The target was a Mab-21-like HhH/H2TH-like domain-containing protein from Neognathae, possibly a single domain of it.

Target sequence: MIKRIDLGYFPRGCSPWDRFMVLVAVPPEGPVENLWLESFYRAEVSRLKELDAADSGARQLCLRILNGACKRQPRLHKLGGSPVTHLILHLSDTTSDWAQESLADRFQQVLEELVASLEKGVLPCYFNPKINLFSGLLEEEIDEMGFVLYRAITEPEVLLK

The site was mostly helical, with hydrophobic side chains bordered by charged ones. A 63-residue minibinder met it mainly through its first helix, with further contacts from its second helix and N-terminal loop.

Starting binder: MLTDRDWRRLLDLIIRIYEVIESGGLRTPRGRREYNRLRRELNEAADEAHRHQREEERRRRRQ

Computed backbone of the complex, before any changes:
């Protein structure tokens, strides 16, 4: 049985959104990892805002679709929130044109990069590349997520199952 | 491989379905009707997209 953790346990400034629940389930030893949870959330929001100031539309739509799918499909639960956000941040560094008209191209790229990262078992944190956001995933979980995302490349409607 | 048109249509429908869900539309009869309508359109668009994929695959094999 999975229970919601009291927000009083999280650092100040945390959102009431559920994505922090996943990060607390495997608390790291040492104070540095606990501090980066709060810092990365604010950094995520800030960096997305910077990028969207000049080139907006598709990032937020990609996040909406993928976070929606992660909320509805147990197989994708661990991908939602920070992993999807950090993947999109990495891709933003190497790909321009995230206007709404480019959504189809960008979404395909996001799916392909997510699948590639899952196959490697590695998704570096955007703000500290020594942190692997996929380090807590079991091989079975990687296979299940990869299967769904790989199907979505040719059948995006599976994201609504 | 999906065409650009097929991708745009499918993603637009998916986004609109999530908008109905996020707005609480499934709690009302009107919202449920809109959801069902969008789901039917998505199924039709998916069938069309899959037909395009099969036709393109056959063309590549002949060449």
């Amino acid at each position: 049985m999975i229970k919601r953790i009291d927000l009083g346990y999280f650092p100040r400034g945390c959102s009431p959104w559920d994505r922090f629940m996943v990060l607390v389930a495997v608390p790291p030893e040492g104070p540095v990892e606990n501090l980066w949870l709060e810092s990365f959330y604010r950094a995520e929001v800030s960096r997305l805002k910077e990028l969207d100031a000049a080139d907006s539309g598709a990032r937020q739509l990609c996040l909406r679709i993928l976070n929606g799918a992660c909320k509805r499909q147990p197989r994708l639960h661990k991908l939602g929130g920070s992993p999807v956000t950090h993947l999109i941040l990495h891709l933003s560094d190497t790909t321009s044109d995230w206007a709404q008209e480019s959504l189809a191209d960008r979404f395909q790229q996001v799916l392909e990069e997510l699948v590639a990262s899952l196959e490697k078992g590695v998704l570096p944190c955007y703000f500290n590349p020594k942190i692997n956001l996929f380090s807590g995933l079991l091989e079975e979980e990687i296979d299940e997520m990869g299967f769904v995302l790989y199907r979505a490349i040719t059948e995006p409607e599976v994201l609504l199952k | 491989m999906l065409t650009d048109r097929d991708w745009r249509r499918l993603l637009d429908l998916i986004i609109r379905i999530y908008e109905v869900i996020e707005s609480g539309g499934l709690r009302t009869p009107r919202g449920r009707r809109e959801y069902n309508r969008l789901r039917r359109e998505l199924n039709e668009a998916a069938d069309e997209a899959h037909r395009h994929q099969r036709e393109e695959e056959r063309r590549r094999r002949r060449q």

All structures and binding outcomes came from a computational model, and none was measured. Each variant was made from the parent, the best design at that point, and a mutation was carried forward only if it improved on that parent.

## Histidine 50 to asparagine

Set against the parent, the histidine 50 to asparagine variant was predicted to bind far more weakly. In the binder's second helix, His50 had rested against target Glu155 and hydrogen-bonded to Glu157. The variant could not be placed reliably, perhaps because the shorter amide could not reproduce both contacts.

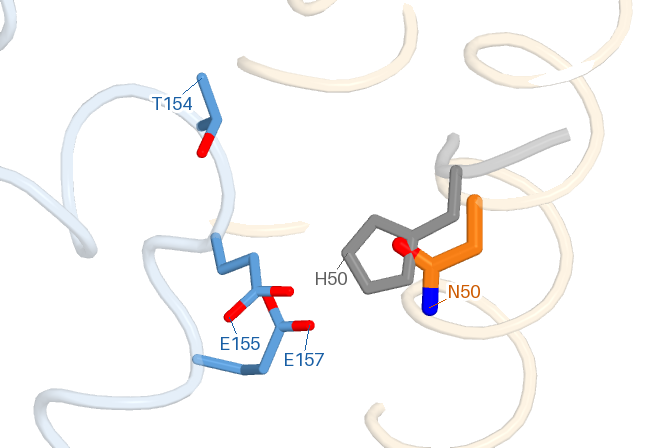
Binder histidine 50 (gray) to asparagine (orange), with target Thr154, Glu155 and Glu157 in blue. Each close-up shows one of several predicted models, with close polar atoms joined by dashes; the discussion ignores those that don't recur across predictions.

## Tyrosine 18 to asparagine

The prediction was that tyrosine 18 to asparagine left binding about unchanged. In the first helix, Tyr18 had touched target Ile65, Gly68, Arg72 and Leu160 and hydrogen-bonded to the Ala69 and Leu159 backbones. Asparagine instead bonded to target Arg72 and the Arg64 backbone, which may have offset packing lost here and elsewhere along the helix.

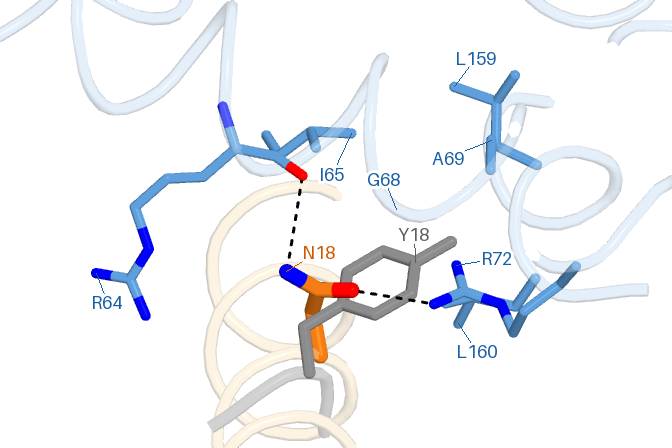
Tyrosine 18 to asparagine, with target Arg64, Ile65, Arg72 and Leu160.

## Isoleucine 14 to valine

Under isoleucine 14 to valine, the modelled interface became much weaker. From the first helix, Ile14 had contacted target Ile65, Pro156 and Leu160. Valine, only one carbon smaller, gave no dependable binding arrangement, suggesting that this hydrophobic patch needed close filling.

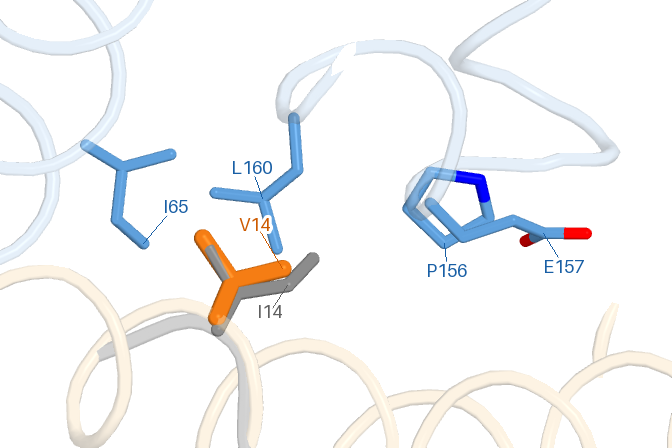
Isoleucine 14 to valine, overlaid on the parent's pose, with target Ile65, Pro156 and Leu160.

## Tyrosine 18 to phenylalanine

Predicted affinity after tyrosine 18 to phenylalanine stood above the parent's, and this variant became the parent. The ring stayed against target Ile65, Gly68, Arg72 and Leu160, gave up its backbone hydrogen bonds and gained packing with Ala69. Burying a hydroxyl strips it of water, and tyrosine's bonds may not have repaid that cost.

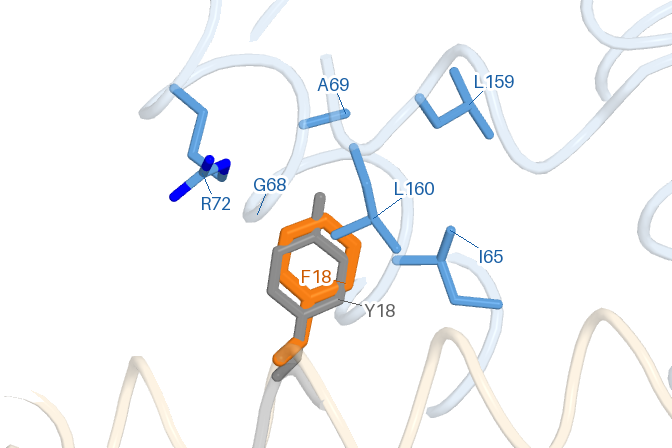
Tyrosine 18 to phenylalanine, with target Ile65, Gly68, Ala69, Arg72 and Leu160.

## Leucine 2 to lysine

Compared with the new parent, the leucine 2 to lysine variant showed greatly inferior computed binding. In the N-terminal loop, Leu2 had lain against target Thr154 and Pro156. Lysine kept only a hydrogen bond to the Thr154 backbone, probably a poor trade for nonpolar contact. Binder Trp7 also lost its bond to target Gln108.

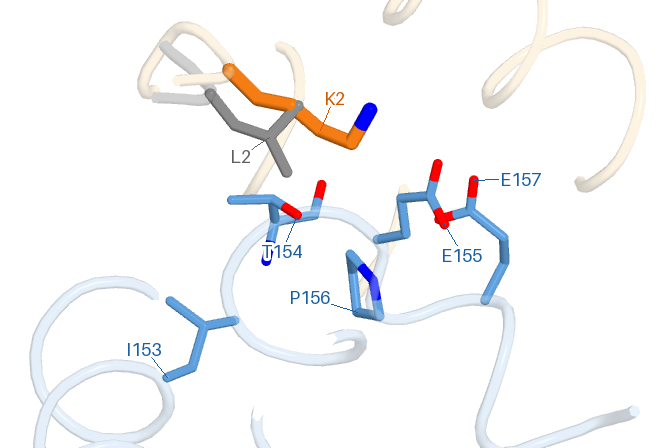
Leucine 2 to lysine, with target Thr154 and Pro156.

## Isoleucine 14 to valine, with Phe18

Isoleucine 14 to valine, repeated on the Phe18 parent, was again expected to weaken binding severely. Here Ile14 had touched only target Pro156 and Leu160, yet shortening it still left the binder's placement uncertain. Phe18 apparently did not compensate.

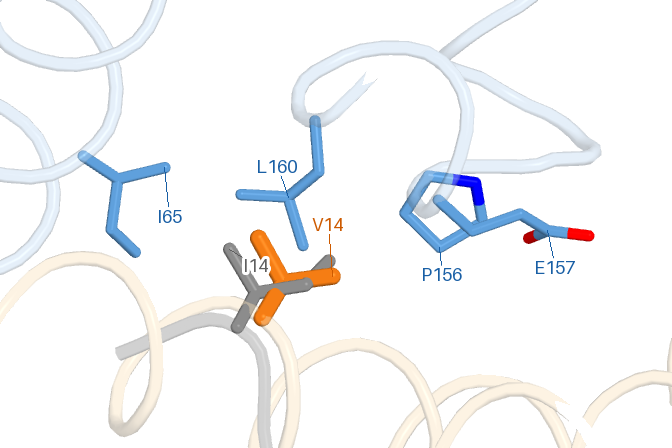
Isoleucine 14 to valine, with target Ile65, Pro156 and Leu160.

## Leucine 10 to phenylalanine

With leucine 10 to phenylalanine, the predicted interface became neither clearly stronger nor weaker. Both side chains reached from the first helix to target Pro156. The larger ring found no additional partner, which may explain why it brought no benefit.

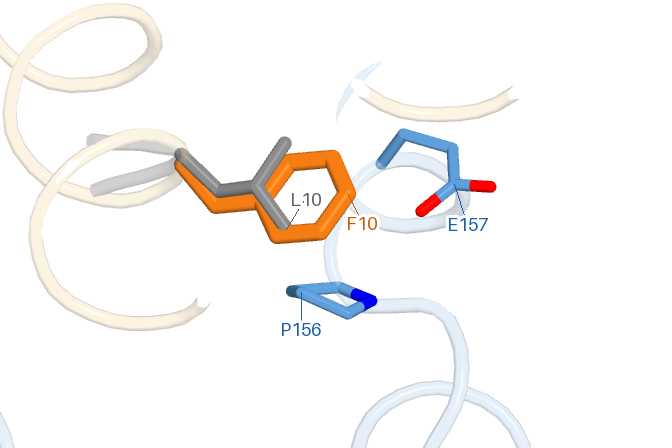
Leucine 10 to phenylalanine, with target Pro156 and Glu157.

## Isoleucine 17 to arginine

Computed affinity after isoleucine 17 to arginine fell far below the parent's. In the first helix, Ile17 had leaned on target Leu160, while the variant yielded no trustworthy complex. A long, charged side chain was probably a poor partner for that leucine.

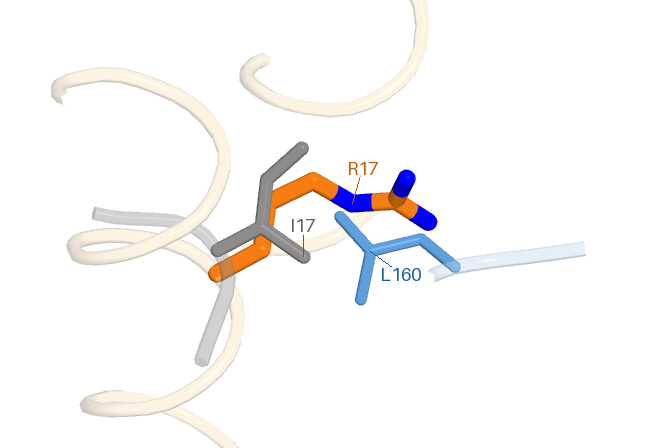
Isoleucine 17 to arginine, with target Leu160.

## Leucine 11 to arginine

Against the parent, the leucine 11 to arginine variant proved far inferior in modelled binding. Leu11, in the first helix, had nestled among target Leu103, Ala104 and Phe107. No reliable placement emerged for the variant, plausibly because arginine brought a charge into nonpolar surroundings.

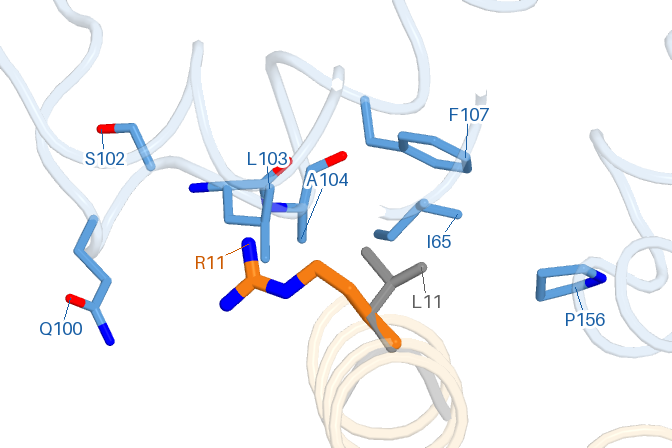
Leucine 11 to arginine, overlaid on the parent's pose, with target Leu103, Ala104 and Phe107.

## Histidine 50 to valine

The expectation from the model was that histidine 50 to valine greatly weakened binding. The complex was too uncertain to read new contacts from. Valine lacks both the ring that had met target Glu155 and the polar atoms that had bonded to Glu157, and either loss could have mattered.

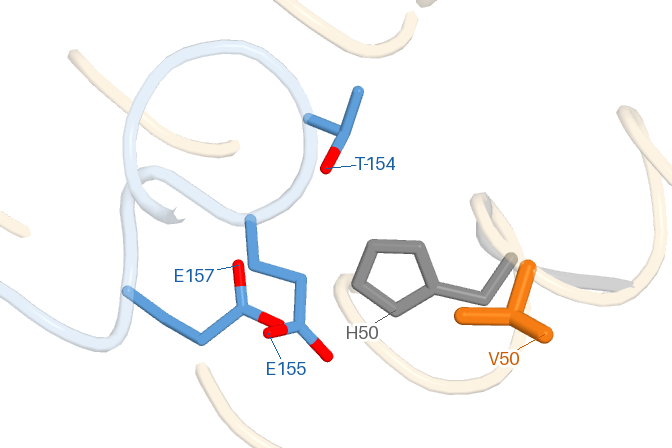
Histidine 50 to valine, overlaid on the parent's pose, with target Glu155 and Glu157.

## Glutamate 19 to aspartate

Under glutamate 19 to aspartate, the computed interface stayed about as strong. The shorter acid in the first helix preserved the salt bridge to target Arg64 but no longer lay against it, and binder Glu22 gained a bridge to target Lys71. Either acid seemed adequate at this basic edge.

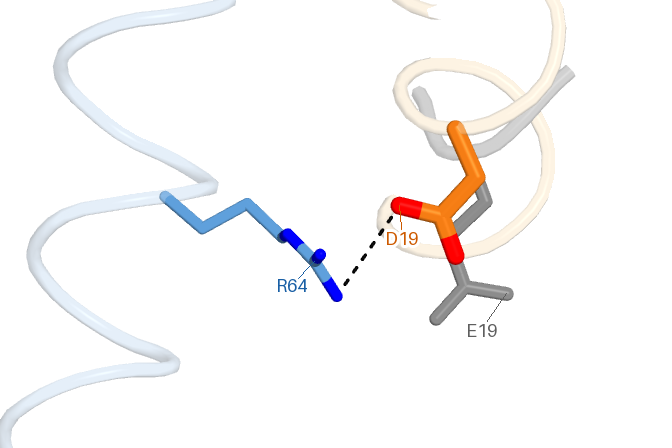
Glutamate 19 to aspartate, with target Arg64.

## Alanine 46 to asparagine

Predicted affinity after alanine 46 to asparagine stood far below that of the parent. This second-helix position kept its contact with target Glu157 and even added a hydrogen bond to it, while binder Glu22 paired with target Arg64. However, binder Leu42 left Glu157, and Trp7 exchanged its bond to target Gln108 for one to the Ala104 backbone. These shifts may have cost more than the new bonds returned.

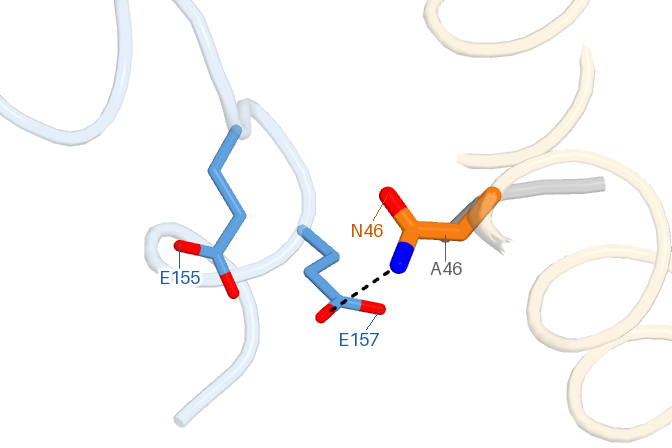
Alanine 46 to asparagine, with target Glu155 and Glu157.

## Leucine 11 to tryptophan

The leucine 11 to tryptophan variant was computed to bind much less well than the parent. Leucine had fitted against target Leu103, Ala104 and Phe107, whereas tryptophan gave no convincing bound structure. Together with the arginine result, this suggested a space too tight for larger side chains.

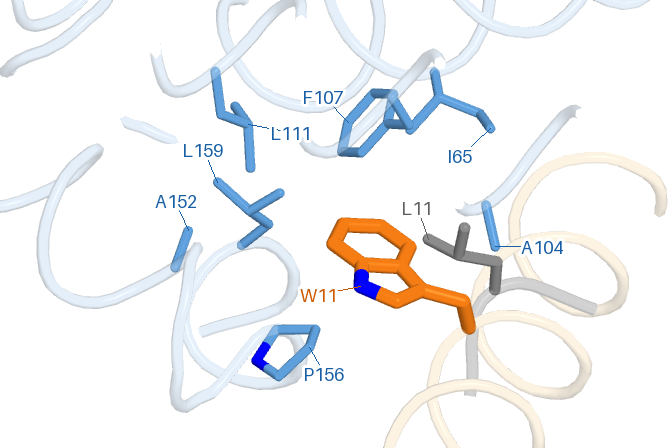
Leucine 11 to tryptophan, with target Ile65, Ala104, Phe107 and Pro156.

## Histidine 50 to tyrosine

Histidine 50 to tyrosine was predicted to weaken binding sharply. Tyrosine made no persistent target contact in place of those with Glu155 and Glu157. Binder Trp7 lost its bond to target Gln108, although Glu22 gained a salt bridge to target Arg64. An aromatic ring alone seemed no substitute for histidine's size and bonding geometry.

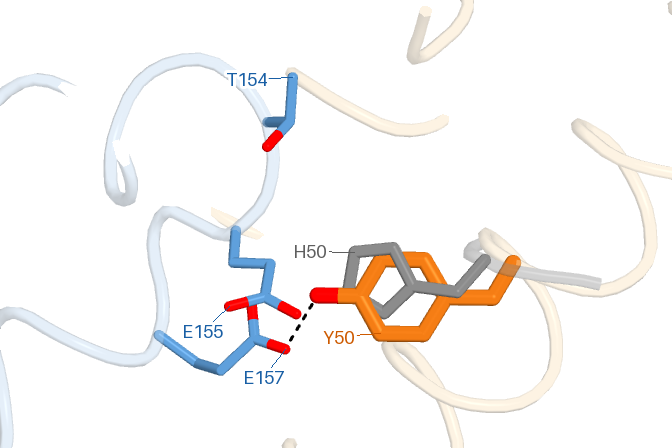
Histidine 50 to tyrosine, with target Thr154, Glu155 and Glu157.

## Arginine 8 to tryptophan

Under arginine 8 to tryptophan, the modelled interface became far weaker. Arg8, in the first helix, had hydrogen-bonded to the backbone of target Glu101. Tryptophan lost that bond and spread across target Gln100, Glu101, Leu103 and Ala104. Beside this polar loop, the bond or the positive charge may have been worth more than broad contact.

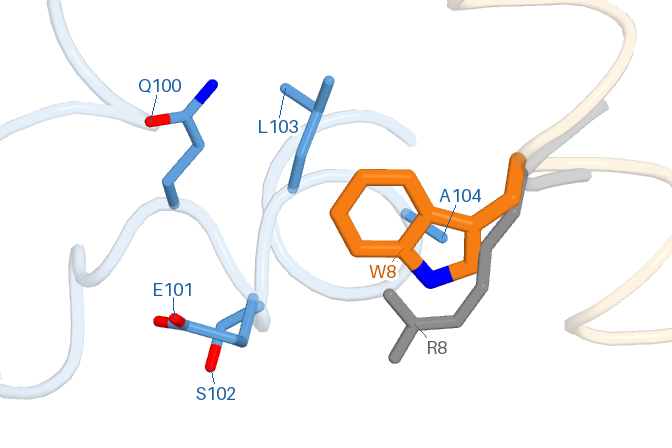
Arginine 8 to tryptophan, with target Gln100, Glu101, Leu103 and Ala104.

## Alanine 46 to valine

Expected affinity after alanine 46 to valine was roughly level with the parent's. Valine still touched target Glu157, binder Leu42 no longer did, and binder Glu22 paired with target Lys71. Because the Leu42 contact vanished here too, its loss alone was unlikely to explain the asparagine result.

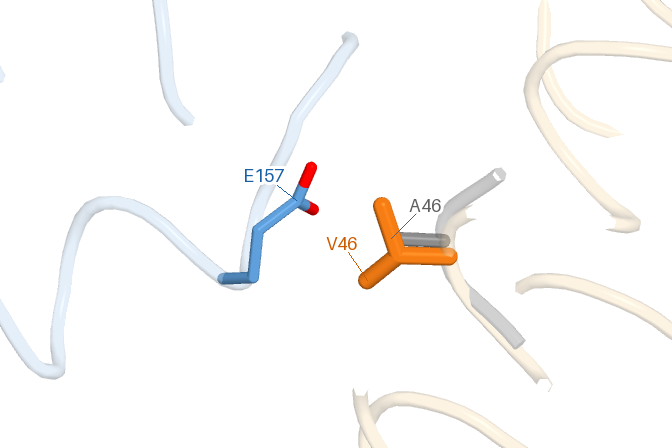
Alanine 46 to valine, with target Glu157.

## Leucine 10 to isoleucine

Set beside the parent, the leucine 10 to isoleucine variant was practically indistinguishable in predicted binding. Contact with target Pro156 persisted. Binder Leu11 and Leu42 gained target Ile65 and Leu160, respectively, while binder Leu2 and Ile14 lost target Thr154 and Pro156, changes that may have cancelled out.

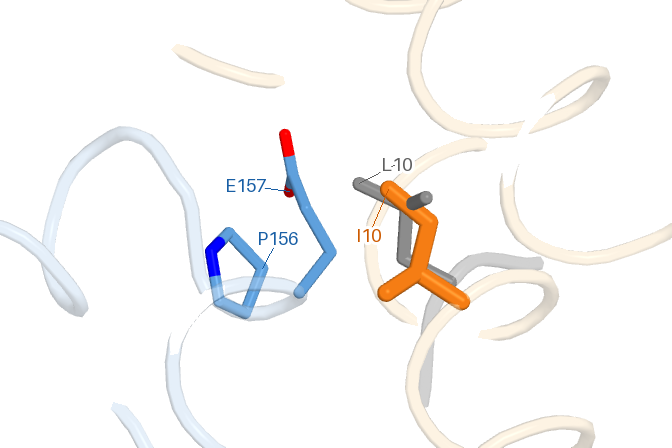
Leucine 10 to isoleucine, with target Pro156 and Glu157.

## Isoleucine 15 to tyrosine

The prediction was that isoleucine 15 to tyrosine weakened binding. Tyrosine retained this first-helix position's contacts with target Leu61 and Ile65, and added packing and a hydrogen bond with Arg64. Binder Leu11 and Glu22 also gained partners, so the contacts did not explain the decline.

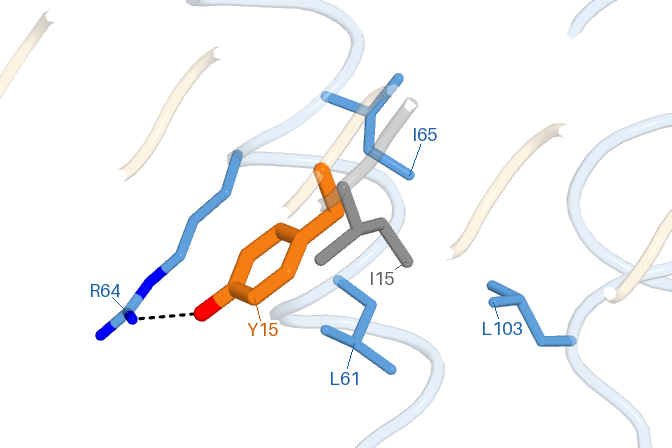
Isoleucine 15 to tyrosine, with target Leu61, Arg64 and Ile65.

## Tryptophan 7 to tyrosine

Under tryptophan 7 to tyrosine, the predicted interface became stronger, and the mutation was kept. Early in the first helix, Trp7 had sat among target Ala104, Phe107, Gln108, Ile153 and Pro156. Tyrosine held those neighbours, added target Thr154 and replaced the hydrogen bond to Gln108 with one to the Ala152 backbone.

Binder Arg8 now bonded to the target's Gln100 backbone and touched Leu103, Leu11 reached target Ile65, and Leu2 let go of the target. The smaller ring may have let the helix settle more favorably.

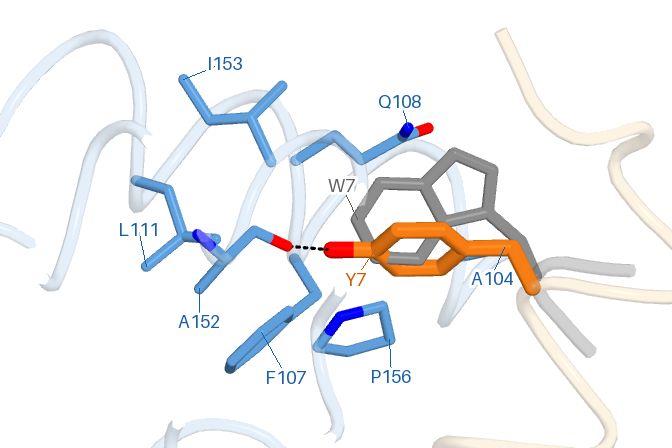
Tryptophan 7 to tyrosine, with target Phe107, Gln108, Ala152, Ile153 and Pro156.

## The resulting design

The best design carried tyrosine 18 to phenylalanine and tryptophan 7 to tyrosine. It was predicted to bind far better than the starting binder, with a confidently modelled interface.

Final binder: MLTDRDYRRLLDLIIRIFEVIESGGLRTPRGRREYNRLRRELNEAADEAHRHQREEERRRRRQ

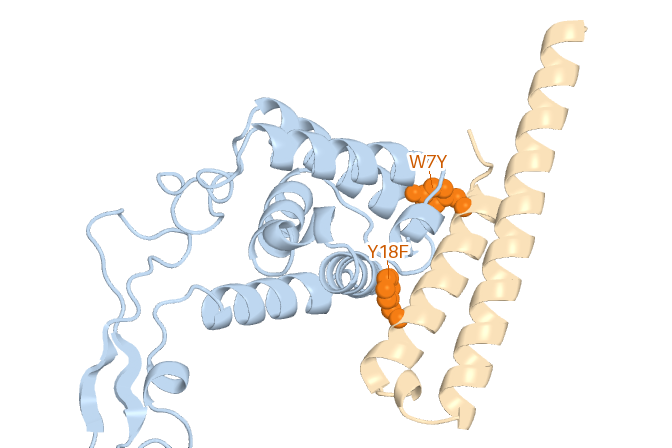
The final complex, with the target pale blue, the binder pale orange and the mutated Tyr7 and Phe18 side chains as orange spheres.

The predictions favored a hydrophobic face on the binder's first helix with an aromatic ring near each end: tyrosine at 7, bonding to the target's Ala152 backbone, and phenylalanine at 18, lying between target Ile65, Arg72 and Leu160. Between them, they favored leucine at 11 and isoleucine at 14, 15 and 17. Around this core, they preferred binder Arg8 for the target's loop backbone and His50 for target Glu155 and Glu157. Binder position 10 accepted leucine, isoleucine or phenylalanine, 19 either acid, and 46 alanine or valine.

The predictions argued against arginine at binder position 11 or 17, lysine at 2, a shorter side chain at 14, large aromatics at 8, 11 or 15, asparagine at 46, and every replacement tried at 50. Added contacts often brought no predicted gain, and side chains matched in size and polarity to their patch of the target appeared to count for more.